Side-chain requirements of a helical minibinder against a bacterial GtrA-like protein

A surface built largely from helices rich in alanine, leucine and aromatic residues offers a binder few polar groups to recognise. The chemical problem is to match its shape while accommodating the hydrogen-bonding groups it does expose. The site on a bacterial GtrA-like protein posed this problem for a 94-residue minibinder, examined here as a ranked series of variants. All structures and effects below came from computation and, though plausible, have not been tested by experiment.

Target sequence: MNRGSALLATAFAAGLLGGLCNSLALWLAGDWGLTALLGVKIAPHLTPAWLYPRLVWGGIWGLVFYFTIARPRARRHWVRKGLWISLLPSAVQLFIIFPNTTHFGMLGFGLGQLTPLVVLLANAVWGLFTGVFTRALWGRG

Starting binder sequence: SELAMKKGELSLNQMALRLGRKALKLHNRGMKKYKKLFDKAEKASPEAVKDEKAHYKRLTKVYRAFARFYKSELRKFKREIKKQEAEVKKLEAQ

Here is the predicted structure of the unmutated complex.
Amino acid sequence: MNRGSALLATAFAAGLLGGLCNSLALWLAGDWGLTALLGVKIAPHLTPAWLYPRLVWGGIWGLVFYFTIARPRARRHWVRKGLWISLLPSAVQLFIIFPNTTHFGMLGFGLGQLTPLVVLLANAVWGLFTGVFTRALWGRG
Amino acid sequence: SELAMKKGELSLNQMALRLGRKALKLHNRGMKKYKKLFDKAEKASPEAVKDEKAHYKRLTKVYRAFARFYKSELRKFKREIKKQEAEVKKLEAQ
Repeated sequence: MNRGSALLATAFAAGLLGGLCNSLALWLAGDWGLTALLGVKIAPHLTPAWLYPRLVWGGIWGLVFYFTIARPRARRHWVRKGLWISLLPSAVQLFIIFPNTTHFGMLGFGLGQLTPLVVLLANAVWGLFTGVFTRALWGRG
Repeated sequence: SELAMKKGELSLNQMALRLGRKALKLHNRGMKKYKKLFDKAEKASPEAVKDEKAHYKRLTKVYRAFARFYKSELRKFKREIKKQEAEVKKLEAQ
């Protein structure tokens, strides 16, 4: 049976869950003072206005992740591929969103010199859990 | 300026809403296709898909729940976008 169309739906759902994991990790990192220890002014409040767009984008990026595993032969290395794909939302954040929609400038240096590291680690959490959840939900397909 | 940043954020969120709606449509279309393929295969040979039936039921249940949840999140996101639209309109009036 051809299950490729179901894999698309699986990656979408996994990306949404990855977005939740990413959001919780970043919120806790700020709340626990870990971002402050790095000199990065990122400590978001866990509010609907902050969370909902991140969940929406998590699902969208999950569809992008799908293309790394769309072919039957490519249905391996799920977590590694998730981590590689997480560089794309990181790049969008650092090179497009920060300079065009904020005062923090390219790479987010207005928030601190280590902002790119925090962004990369946060999106790596998305990539890790997107890979894990896609594999878990898909099974041995 | 504050207005320019708010307009940029609003535009990005409006695009995200449109892309999110399309993603939900693709998800639902994929599930309909999978259902049609599974139903056809089961009708032809129930024994041939016996082991896959448990996986199919699990996937369908999970996907329906996630589609419902994502649709709810899109509605909530649209409400936040409406607030942003009103805020931008106030700033433009100043």

The binder laid two helices against the target. Helix 1 ran from the target's T101–H103 segment, past W57 and F12, to its N-terminus, and helix 2 returned along target A9–L17 towards A49–V56. Each round made one mutation in the parent, meaning the best design up to that point.

1. H27Y replaced a helix 1 histidine that rested against target A9 and F12. The variant scored below the parent. It could not be placed reliably on the target, so no contacts explained the result, although the larger ring may have been hard to accommodate.

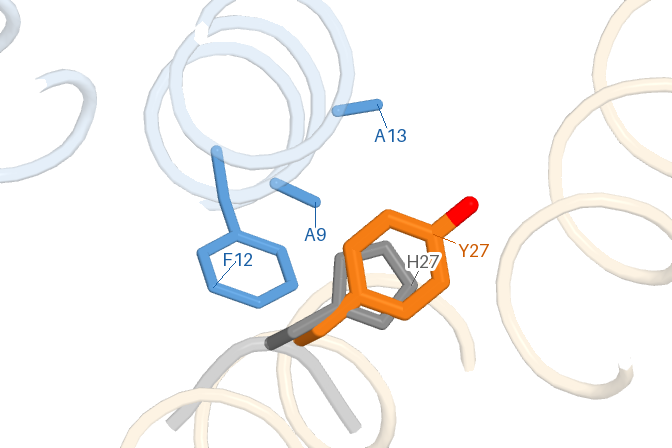
H27Y beside target A9, F12 and A13, with the old side chain in gray, the new one in orange and target residues in blue. Here and below, any dashes link polar atoms that lie close in one sampled model; a bond that most other predictions lack is treated as absent in the text.

2. M31R, one turn further along helix 1, changed a methionine that touched target A9. It was predicted to diminish binding. Again the binding geometry was uncertain, and a penalty for bringing charge to a nonpolar patch remained only a conjecture.

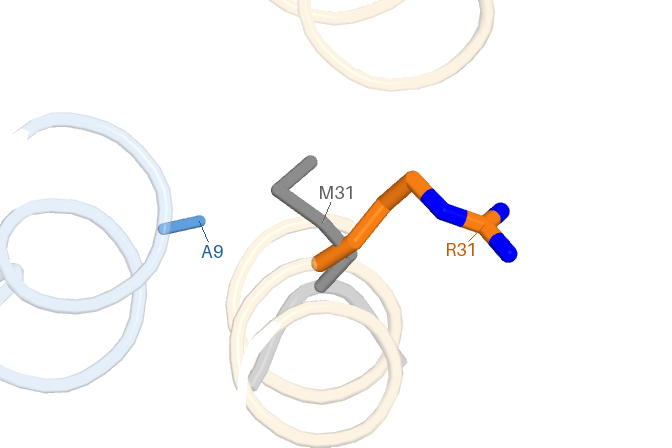
M31R beside target A9.

3. Y63L altered a helix 2 tyrosine that lay against target A9 and T10 and formed a hydrogen bond with T10. The mutation was predicted to boost binding greatly and was carried forward. Leucine retained only the A9 contact, but elsewhere binder H27 gained a hydrogen bond to the backbone of target A9, the backbone of binder Y34 gained one to target S5, and binder L59 met target L137. The smaller side chain probably let the helices settle into a better fit, outweighing the lost bond.

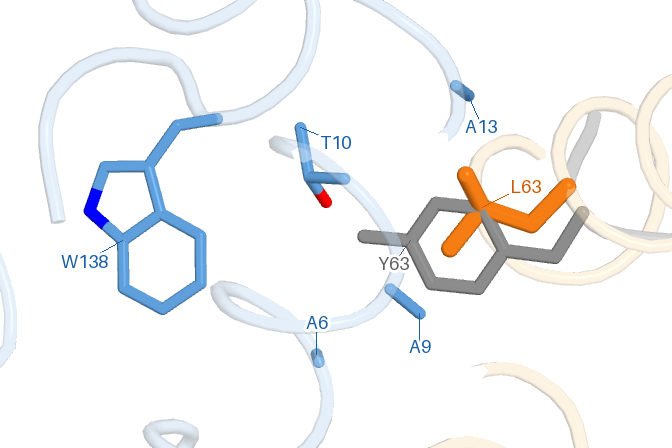
Y63L with target A6, A9, T10, A13 and W138.

4. N13F exchanged a helix 1 asparagine that only grazed target P53. This variant scored far below the parent. Phenylalanine made fuller contact with P53, so the contacts did not account for the decline, and added nonpolar contact was evidently no guarantee of improvement.

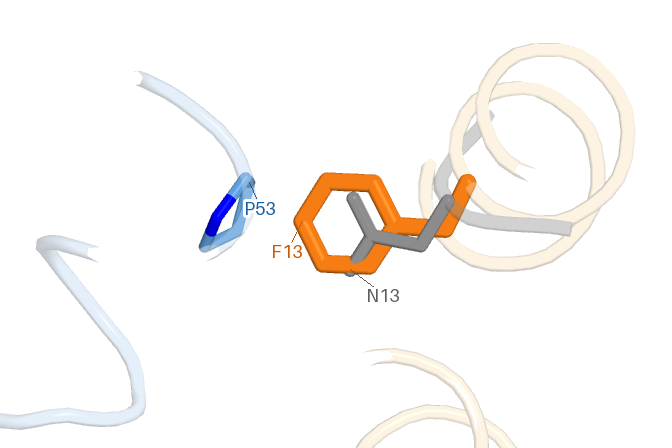
N13F near target P53.

5. L59F enlarged the helix 2 leucine that now leaned on target L137. The resulting design was predicted to bind worse. The ring touched target A6 instead of L137, suggesting that it could not occupy the space that suited leucine.

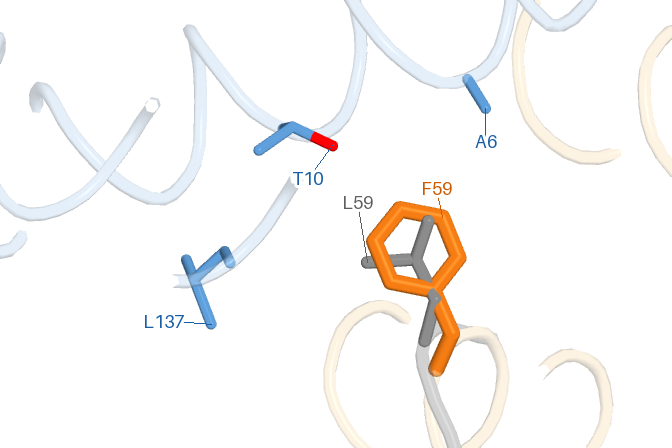
L59F with target A6, T10 and L137.

6. N13D returned to the asparagine at the edge of target P53, substituting an acid of nearly the same shape. It was predicted to be strongly deleterious. Aspartate made no persistent contact with the target. Since both an aromatic ring and a carboxylate fared poorly, the position may favor a small, neutral polar group, for reasons the contacts did not reveal.

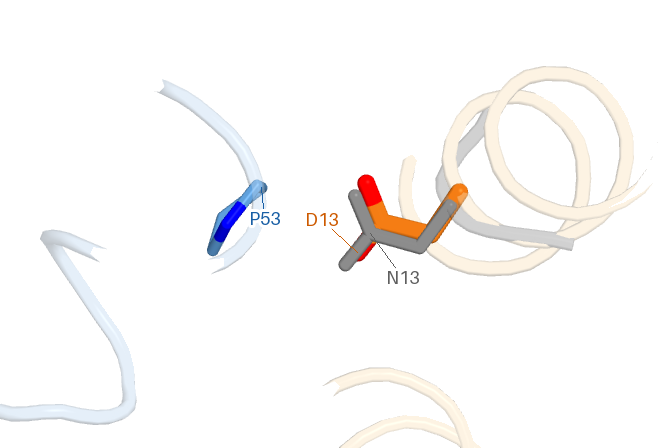
N13D near target P53.

7. E9L removed the charge of a helix 1 glutamate that brushed target T101. The change was predicted to be neutral, and the parent was retained. Leucine settled against T101, but this peripheral contact apparently contributed little.

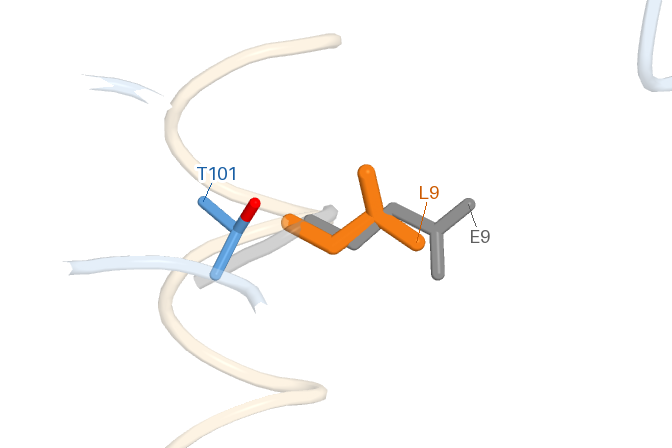
E9L beside target T101.

8. G20Y introduced a ring at a helix 1 glycine in marginal contact with target V56 and I60. It was predicted to diminish binding sharply. Tyrosine reached target F12 and V56, while both hydrogen bonds gained in round 3 disappeared, as did the contact of binder M5 with target T101. The glycine probably allowed a close approach that a bulky side chain obstructed.

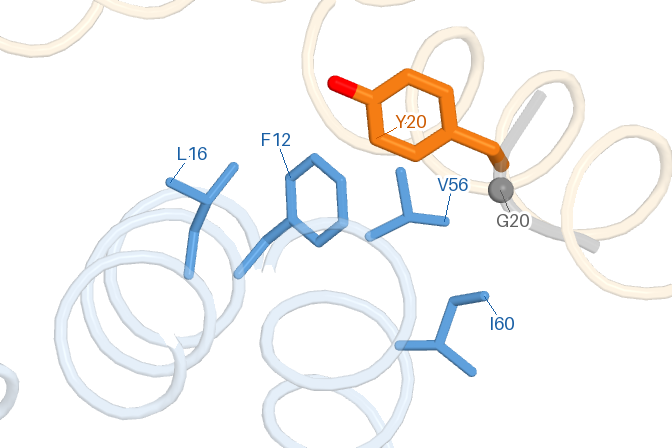
G20Y among target F12, L16, V56 and I60.

9. Y70F deleted the hydroxyl of a helix 2 tyrosine that contacted target F12, L16 and V56 and was hydrogen-bonded to the V56 backbone. The variant scored far below the parent. Phenylalanine kept all three neighbours but could not form the bond. Binder L12 gained target T101, whereas binder M5 lost T101 and T102 and binder L59 lost L137. The hydroxyl thus appeared to fix the binder's position, as a directional bond can do in otherwise greasy surroundings.

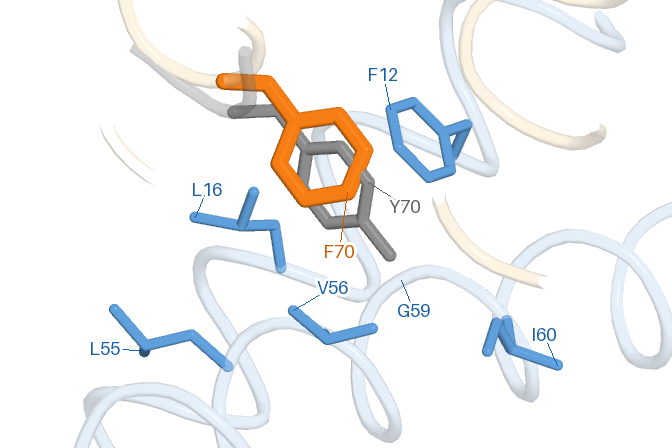
Y70F with target F12, L16, L55, V56, G59 and I60.

10. E9K reversed the charge of the glutamate bordering target T101. The mutant was predicted to bind worse. Lysine lay against T101, and the distant contact between binder F77 and target Y52 was lost. Because leucine had been tolerated here, the added positive charge on an already lysine-rich binder was a likelier cause than removal of the acid.

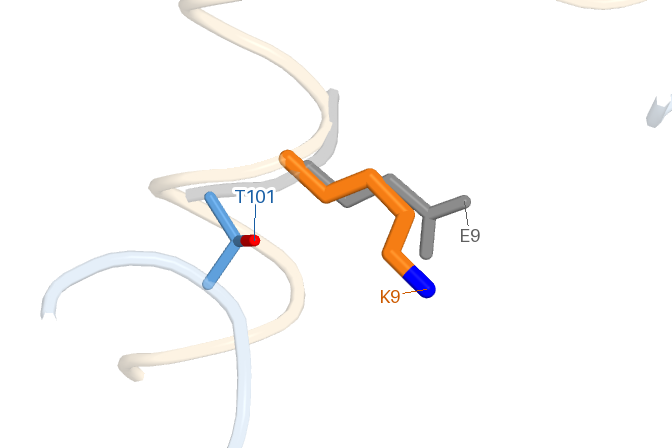
E9K beside target T101.

11. M5Q placed an amide near the start of helix 1, where methionine lay across target T101, T102 and H103. It was predicted to be deleterious. Glutamine preserved these contacts and even added a hydrogen bond to H103, which perhaps failed to repay the cost of stripping water from the amide.

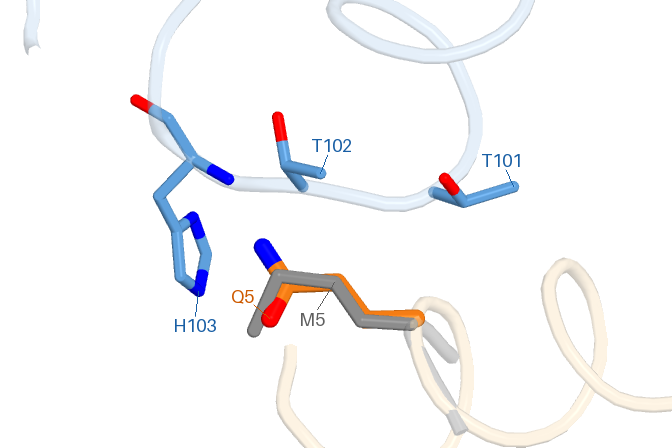
M5Q with target T101, T102 and H103.

12. L74R replaced a helix 2 leucine seated on target V56. The design was predicted to bind much worse. Arginine contacted target Y52 instead. At one end of the interface, binder L26 gained target L8 and binder H55 and L59 gained packing against W138; at the other, binder M5 lost T101 and T102 and binder L12 lost I97. A charge poorly suited to the surface around V56 may have shifted the whole binder.

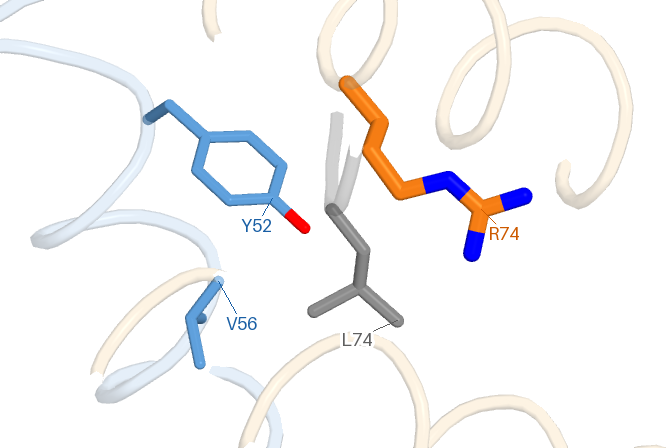
L74R with target Y52 and V56.

13. F66I changed a helix 2 phenylalanine that, in the parent, touched target A13 and L16. The variant scored above the parent and replaced it. Isoleucine kept both contacts and added target F12 and L17, although the hydrogen bond from binder Y34 to target S5 was lost. A compact, branched side chain seemed to fit the space around the small A13 better than a flat ring.

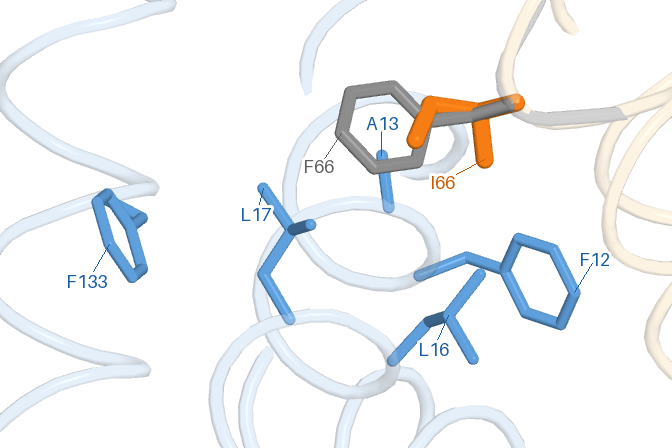
F66I among target F12, A13, L16, L17 and F133.

14. E73L substituted a helix 2 glutamate lying against target Y52 and L55. It was predicted to be beneficial and joined Y63L and F66I in the parent. Leucine held both neighbours and also reached target V56, plausibly extending the nonpolar interface while sparing the cost of partly burying a carboxylate.

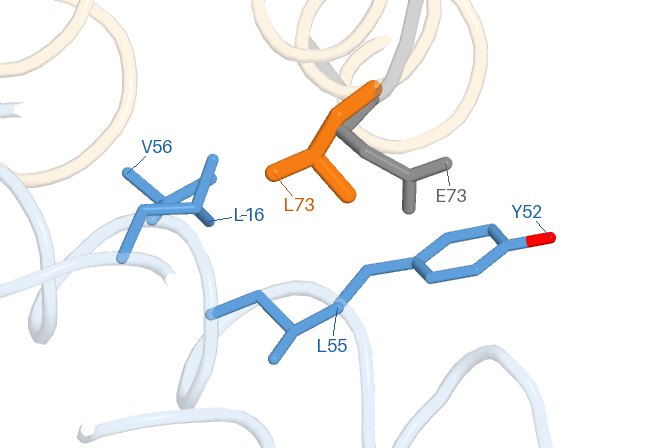
E73L with target L16, Y52, L55 and V56.

15. L63M revisited the leucine introduced in round 3, which touched target A9. The variant scored level with the parent, and leucine stayed. Methionine reached target A9, T10 and A13; binder A23 gained target L63 and binder M31 gained A9, while binder V62 lost target L137. Either aliphatic residue appeared to suit this position, with no evident advantage from the wider contacts.

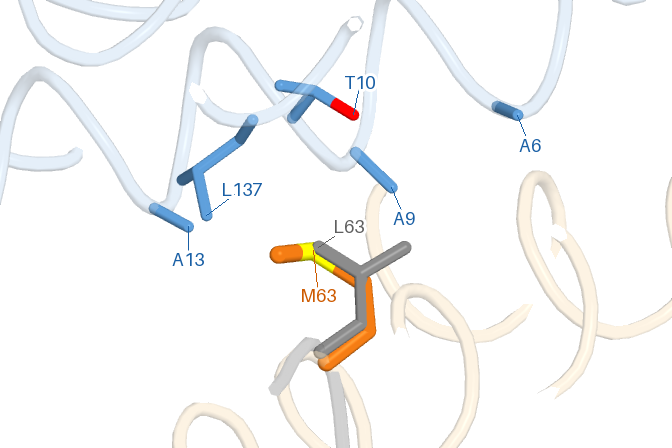
L63M with target A6, A9, T10, A13 and L137.

16. M5L put a branched side chain in place of the methionine spanning target T101, T102 and H103. Predicted binding was essentially unchanged, and the mutation was not kept. Leucine covered the same residues, while binder E9 gained target T101 and binder A23 gained target L63. Together with M5Q, this suggested that nonpolar character mattered more here than exact shape.

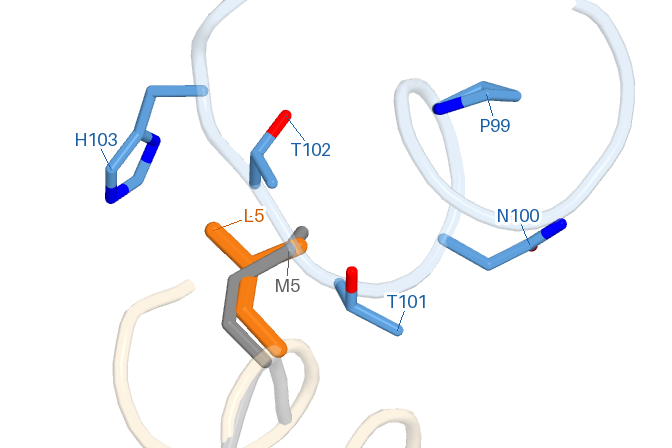
M5L beside target P99, N100, T101, T102 and H103.

17. L24F enlarged a helix 1 leucine at the fringe of target F12. It was predicted to be neutral, leaving the parent in place. Phenylalanine likewise only skimmed F12, so this position probably lay too far from the interface to matter much. New contacts of binder A23 with target I60 and L63, and of binder F69 with target L55, brought no apparent benefit.

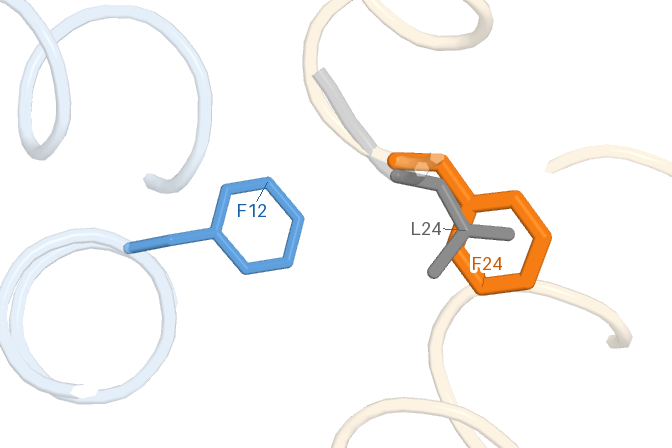
L24F near target F12.

The best design overall was that of round 14, which carried Y63L, F66I and E73L. It scored far above the starting design, and its interface was predicted with confidence.

Final binder sequence: SELAMKKGELSLNQMALRLGRKALKLHNRGMKKYKKLFDKAEKASPEAVKDEKAHYKRLTKVLRAIARFYKSLLRKFKREIKKQEAEVKKLEAQ

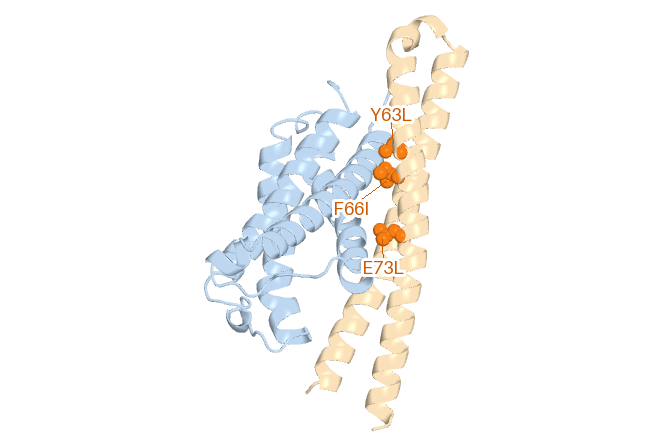
The final complex, with the target in pale blue, the binder in pale orange and the side chains introduced by Y63L, F66I and E73L as orange spheres.

For this target, the predictions favored aliphatic side chains along binder helix 2: leucine or methionine at 63 against target A9, isoleucine at 66 against F12, A13, L16 and L17, and leucine at 73 against Y52, L55 and V56. Leucine was also preferred at binder position 59, facing target L137, and at 74, facing V56. Within this nonpolar face, the predictions favored tyrosine at 70, whose hydroxyl bonded to the target backbone. On helix 1 they favored histidine at 27, which also bonded to the backbone, along with glycine at 20, asparagine at 13 and methionine or leucine at 5.

They disfavored large aromatic residues at binder positions 13, 20, 27, 59, 63 and 66, positive charge at 9, 31 and 74, negative charge at 13 and 73, and an amide at 5. Extra contacts alone were a poor guide. The best predicted binding came from moderately sized nonpolar side chains combined with the hydrogen bonds from H27 and Y70 to the target's backbone.